# Editing a helical minibinder against a DUF2513 protein

A lone tryptophan marked one edge of the site, which ran past acidic side chains to a hydrophobic helix face and the C-terminal tail. The target was a DUF2513 domain-containing protein from Hyphomicrobiales.

Target sequence: MKRDMDLIRLLLLEIEEKHDGTGRAVNVQVDGRPRDEVTEHLFMLAEAGLIEGRDASHLQGRNFLVLRMTWNGHEFLDGIRDPKIWAETKEGAKKVGAFSLDVFSAIAKGIVKKKIADLSGVEIDL

Starting binder: SEEERALRERIRQIIELIREALAKGKITQDEFNIFMTAMRLFSRNPLAYPGAIERFYEFFKKKLA

Predicted structure:
Amino acid sequence: MKRDMDLIRLLLLEIEEKHDGTGRAVNVQVDGRPRDEVTEHLFMLAEAGLIEGRDASHLQGRNFLVLRMTWNGHEFLDGIRDPKIWAETKEGAKKVGAFSLDVFSAIAKGIVKKKIADLSGVEIDL
Amino acid sequence: SEEERALRERIRQIIELIREALAKGKITQDEFNIFMTAMRLFSRNPLAYPGAIERFYEFFKKKLA
């Protein structure tokens, strides 16, 4: 199953919205996406250190219980939350030919840094 | 810490100025979204950006003067 970066962004947005700080599992759903696709991307997010949760797989299938977004998950999401920054980030990743989360984060932060400098003259070190 | 609290208060003040700038038509919605993205990133670790936070404050103070 190929990594879908749009789904990764949607999952982080969903987790942020539904997390209530109680320690209970977050109910994560994305309309129009198969459960298997969502589950595998949750495992990928956990492996990447962007979310924490528990492997709740059973005999009939894989399952991941999401507990919270990590610090790195919040920082990644904050850089790509804006749809226009996200679109430009995806185009930048295509041009570089690299699709790791670190590359997406670096491109997004570079876009924000450049736009801020152009708009305000303020240099920021993201 | 006291230093972190002071920086978070400054970020709050900048956010108010950004909202005012949007309301007064001094920035567009797209520009607002970019500035708010920076504020969210600063809020994640304010101690990493004390100079940038101060420069944003001065920029928006001048813009709204």

All structures and mutational effects here were inferred from computational predictions, not measured. Each mutant was made from, and compared with, the template: the best design so far. Residues numbered up to 65 belong to the three-helix binder, and higher numbers to the target.

## 1. Glu31→Trp + Thr37→Asp

On the binder's second helix, Glu31 lay against Leu119, and Thr37 against Ile85 and Val112. The modelled interface deteriorated sharply, and the mutant was dropped. No reliable pose emerged. A carboxylate beside hydrophobic residues may have been costly, as may the bulky indole.

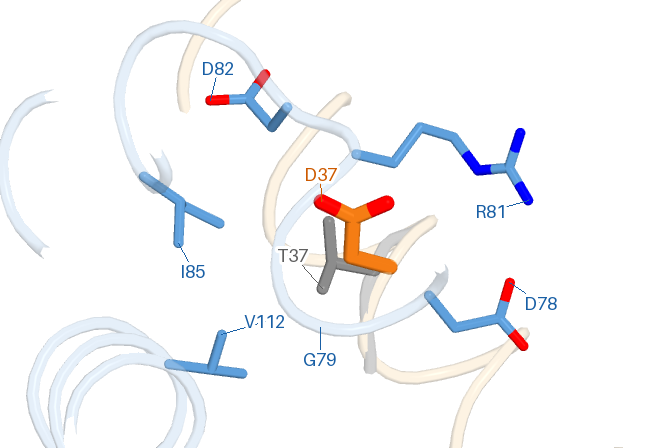
Thr37→Asp, laid onto the template's pose near Asp78, Ile85 and Val112, with the old side chain gray, the new one orange and target residues blue. Only one of the repeated predictions is pictured each time, with dashes for its possible hydrogen bonds; some don't hold up in repeat predictions, and the text doesn't count them.

## 2. Leu41→His + Arg44→Leu + Phe56→Tyr

Leu41 contacted Asp78 and Leu126, while Arg44 rested on Trp71 and His74 and formed a salt bridge with Asp78. From the third helix, Phe56 reached Ile116, Val122 and Ile124. Predicted binding was greatly reduced, so the template stayed. The mutant could not be placed confidently, perhaps because it gave up a charge pair while making two greasy contacts more polar.

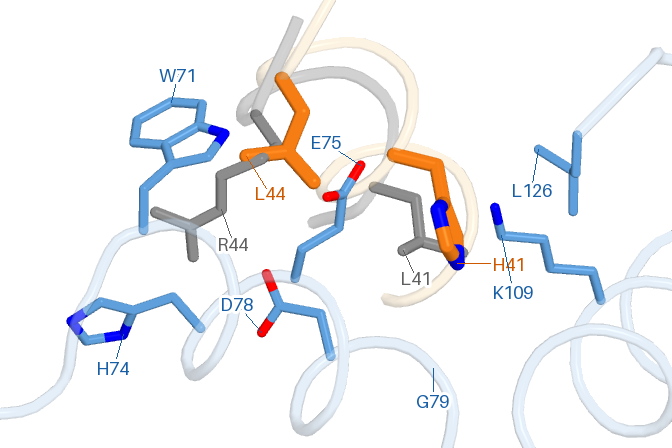
Arg44→Leu and Leu41→His, with Trp71, His74, Asp78 and Leu126.

## 3. Phe35→Ser + Thr37→Asn + Phe56→Ile

Phe35, on the second helix, covered Ile116, Leu119 and Ser120, adjoining the hydrophobic contacts of Thr37 and Phe56. The predicted effect was negative, and none was kept. Asn37 hydrogen-bonded to the Asp78 backbone, but Ser35 only grazed the target and Ile56 retained just Val122. Lost nonpolar packing probably outweighed the new bond.

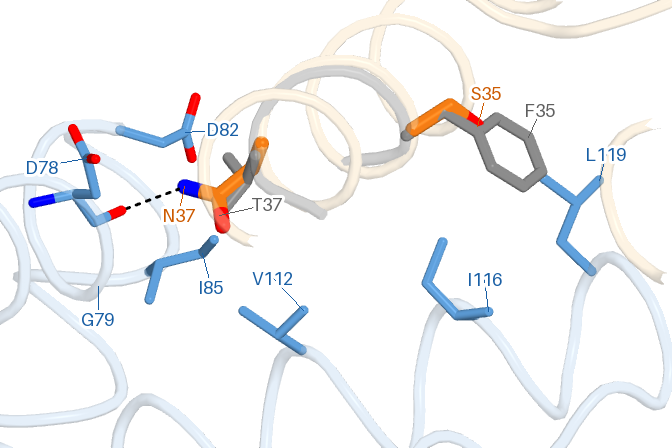
Thr37→Asn and Phe35→Ser, with Asp78, Ile85, Ile116 and Leu119.

## 4. Phe35→Leu + Arg44→Leu

These edits replaced the ring over Ile116 and Leu119 and the charge paired with Asp78. They were predicted to destabilize the complex severely and were discarded. Leu35 no longer reached Ser120. Leu44 still met Trp71 and His74, and added Glu75, but offered the acids no countercharge, a plausible contributor to the loss.

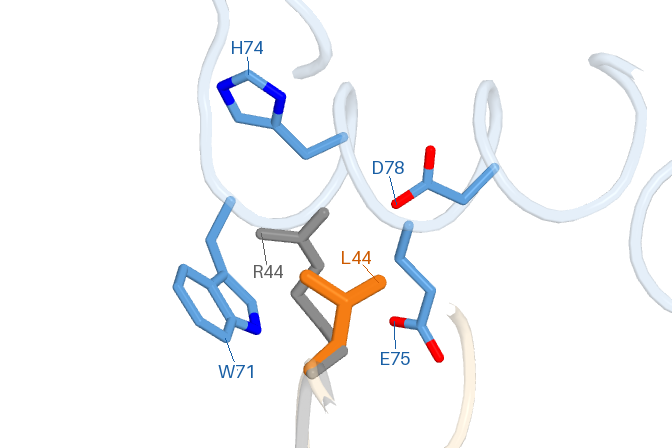
Arg44→Leu among Trp71, His74, Glu75 and Asp78.

## 5. Phe35→Tyr

A single hydroxyl was added to the ring facing Ile116, Leu119 and Ser120. Predicted binding was reduced, and Phe35 stayed. Tyrosine held the first two contacts but lost Ser120, suggesting that its longer, polar tip fitted poorly.

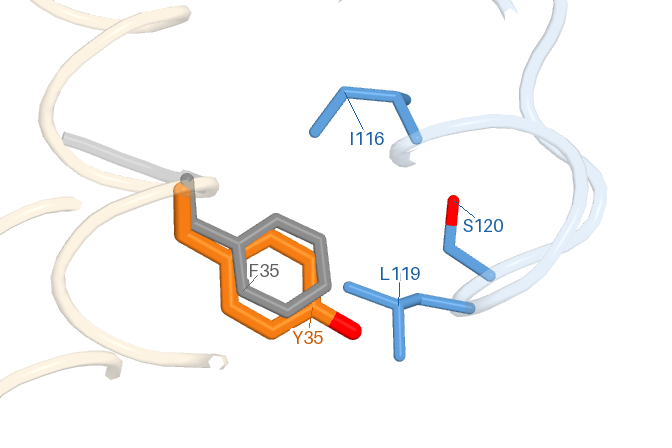
Phe35→Tyr beside Ile116, Leu119 and Ser120.

## 6. Glu31→Val + Thr37→Met + Phe59→Trp

Glu31 touched Leu119, Thr37 touched Ile85 and Val112, and Phe59, on the third helix, touched Ser120. The predicted effect was strongly negative, leaving the template in place. Without a trustworthy pose, crowding by methionine or tryptophan could only be suspected.

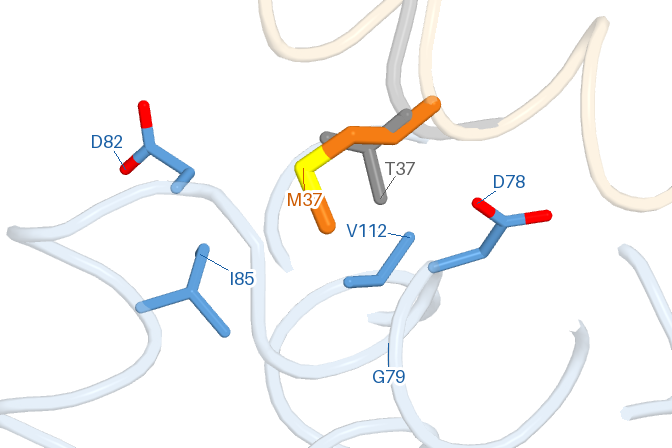
Thr37→Met near Asp78, Ile85 and Val112.

## 7. Asn45→Arg

Asn45, in the loop after the second helix, only brushed Trp71. The modelled interface improved, and this mutant became the template. Arg45 reached Glu75 and formed a salt bridge. Its length and charge apparently recruited an acid that asparagine had left unused.

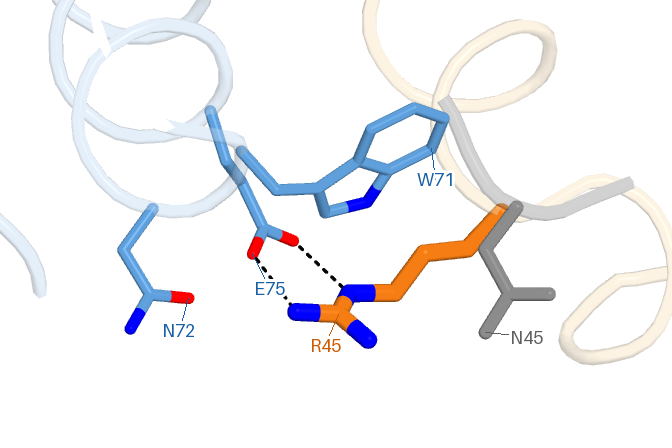
Asn45→Arg with Trp71, Asn72 and Glu75.

## 8. Ala38→Leu + Phe42→Leu

One turn apart on the second helix, Ala38 contacted Ile116 and Phe42 contacted Ile124. The pair was predicted to stabilize the complex and was carried forward. Leu38 spanned Ile116, Ile124 and Leu126, whereas Leu42 merely skimmed Leu126. Although some neighboring contacts lapsed, moving bulk toward position 38 probably filled the hydrophobic patch better; neither edit was tested alone.

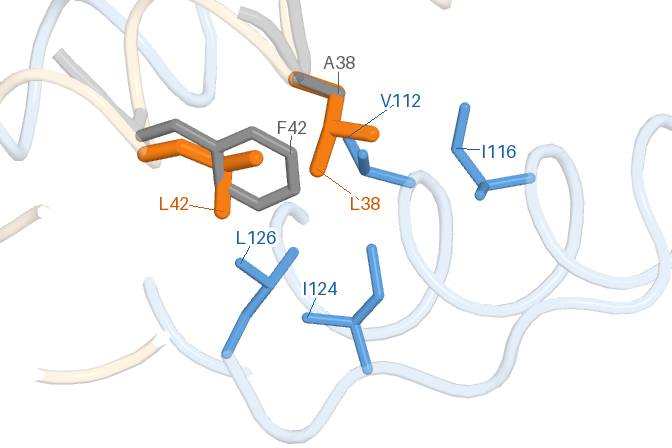
Ala38→Leu and Phe42→Leu, with Val112, Ile116, Ile124 and Leu126.

## 9. Tyr49→Pro + Phe59→Val

From the loop, Tyr49 now lay on Ile124 and Leu126, while Phe59 met Ser120. The modelled interface deteriorated, so both aromatics remained. Val59 still touched Ser120, but Pro49 made little contact with the tail, and Arg45 traded its salt bridge for a hydrogen bond to the Asp125 backbone. Proline may have both uncovered the tail and reshaped the loop.

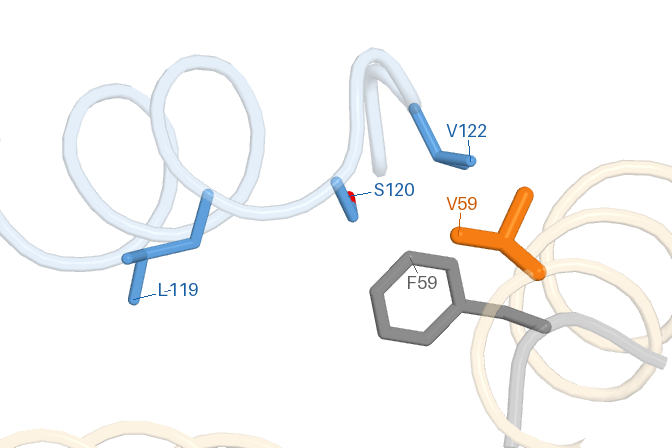
Phe59→Val near Leu119, Ser120 and Val122.

## 10. Glu31→Asp + Ile34→Thr

Early in the second helix, Glu31 sat on Leu119, and Ile34 on Ile85, Lys115 and Ile116. Predicted binding was essentially unchanged, and the template was retained. Asp31 preserved its contact and Thr34 lost only Ile85, so shorter side chains seemed sufficient here.

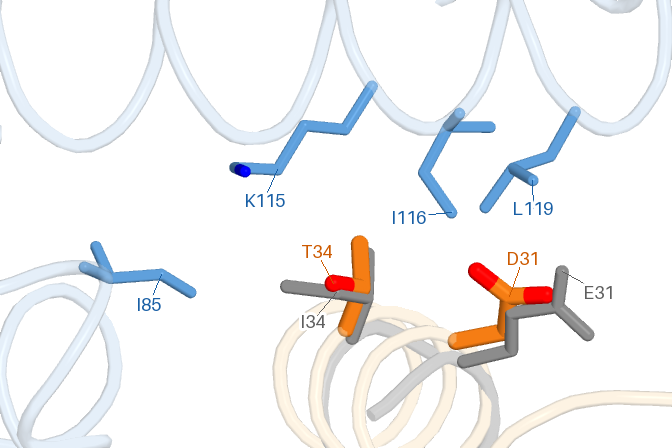
Ile34→Thr and Glu31→Asp, with Ile85, Lys115, Ile116 and Leu119.

## 11. Leu41→Ser + Arg45→Lys

Leu41 nestled against Asp78, Gly79 and Leu126, and Arg45 paired with Glu75. A large drop in predicted binding ruled this mutant out. Both replacements scarcely reached their partners, and Tyr49 lost Leu126. Serine probably left a gap, while lysine kept the charge without reproducing the salt bridge.

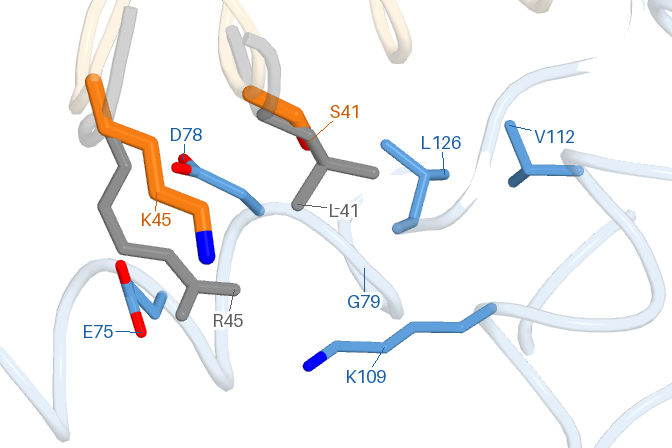
Leu41→Ser and Arg45→Lys, with Glu75, Asp78, Gly79 and Leu126.

## 12. Arg8→Leu + Glu31→Asp + Phe56→Leu

Arg8, on the first helix, had no lasting target contact. Glu31 touched Leu119, and Phe56 touched Ile116, Val122 and Ile124. The predicted effect was positive, and all three entered the template. Leu8 stayed clear of the target, Asp31 kept Leu119, and Leu56 held only Val122. Meanwhile, Phe35 regained Ser120 and Leu38 gained Val112. Removing the ring may have let the second helix settle, though no edit could be credited individually.

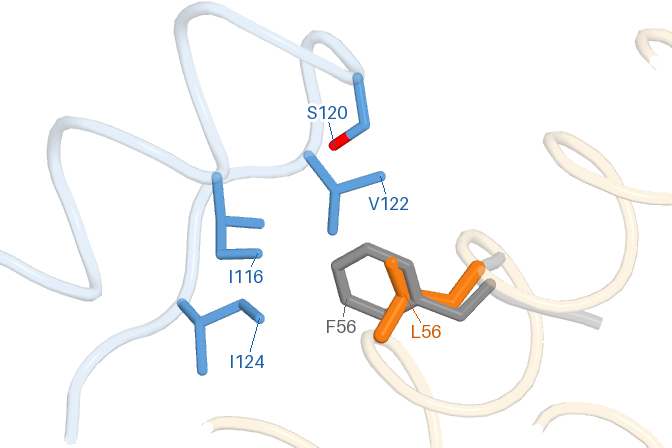
Phe56→Leu with Ile116, Ser120, Val122 and Ile124.

## 13. Arg12→Gly + Ile34→Thr + Arg55→Lys

Arg12 made no steady contact, and Ile34 met Ile85, Lys115 and Ile116. On the third helix, Arg55 touched Val122 and hydrogen-bonded to the Glu123 backbone. The predicted effect was about neutral, and the edits were not adopted. Thr34 again lost Ile85 and Lys55 lost the hydrogen bond, suggesting that neither interaction was essential.

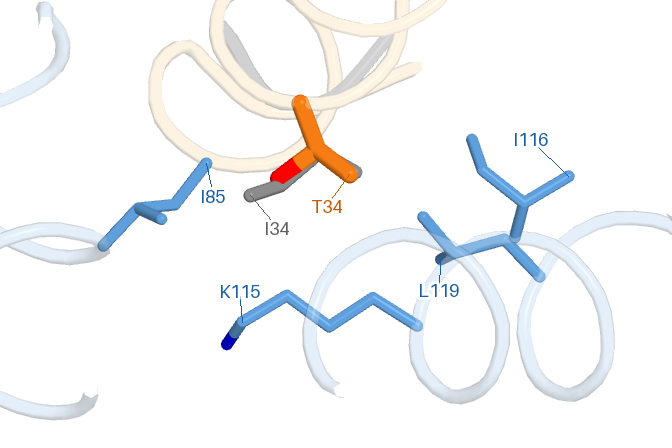
Ile34→Thr near Ile85, Lys115, Ile116 and Leu119.

## 14. Leu38→Phe

Leu38 sat among Val112, Ile116, Ile124 and Leu126. Phenylalanine was predicted to destabilize the complex, so leucine stayed. The ring missed Leu126, and Arg55 came away from Val122. A flat, larger side chain apparently matched this hollow less well than a branched one.

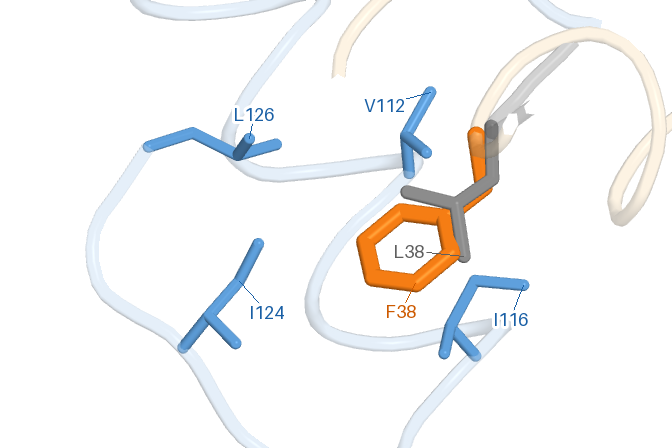
Leu38→Phe among Val112, Ile116, Ile124 and Leu126.

## 15. Ile14→Val + Ile34→Thr + Ala48→Lys

Neither Ile14 in the first helix nor Ala48 in the loop consistently touched the target; Ile34 contacted Ile85, Lys115 and Ile116. The modelled interface held about level, and the template stood. Thr34 behaved as before, and Lys48 only brushed Asp125 and Leu126, without forming a salt bridge. Charge merely near an acid seemed to add little.

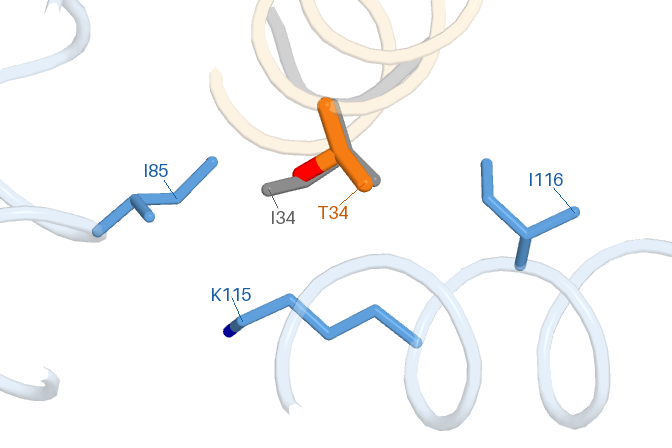
Ile34→Thr with Ile85, Lys115 and Ile116.

## 16. Asn33→Leu + Tyr49→His

Asn33, on the second helix, by now hardly touched Asp82, while Tyr49 covered Ile124 and Leu126. Predicted binding was reduced, and the mutant was set aside. The contacts were essentially the same and did not explain this. Histidine's smaller, more polar ring or leucine's position beside an acid could have contributed.

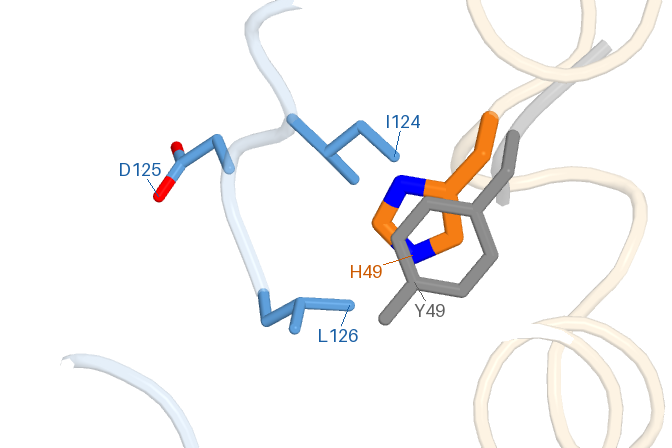
Tyr49→His with Ile124, Asp125 and Leu126.

## What the target wanted

Mutant 12 was the best overall, with a confidently modelled interface and predicted binding far above the starting design's. It carried Arg8→Leu + Glu31→Asp + Ala38→Leu + Phe42→Leu + Asn45→Arg + Phe56→Leu.

Final binder: SEEERALLERIRQIIELIREALAKGKITQDDFNIFMTLMRLLSRRPLAYPGAIERLYEFFKKKLA

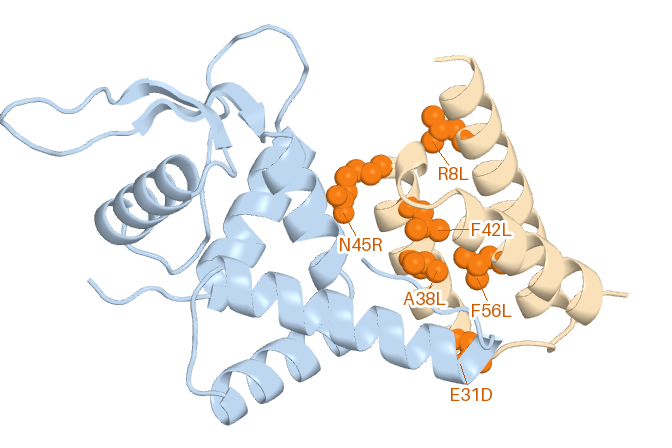
The final complex, with the target pale blue, the binder pale orange and side chains differing from the start as orange spheres.

The predictions favored a well-fitted hydrophobic face on the second helix: Phe35 over Ile116 and Leu119, Leu38 between the target's helix and tail, and Leu41 against Gly79 and Leu126. Tyr49 covered the tail from the loop. At the acidic edge, they favored long, positive side chains, with Arg44 paired to Asp78 and Arg45 to Glu75. Single edits directly supported the choices at 35, 38 and 45; the rest came from combinations.

Leucine was accommodated at 42 and 56, aspartate at 31, threonine at 34 and lysine at 55. The predictions disfavored tyrosine at 35 and phenylalanine at 38. With less certainty about the cause, they also argued against replacing Thr37 or Tyr49, putting polar residues at 41, or giving up either arginine salt bridge.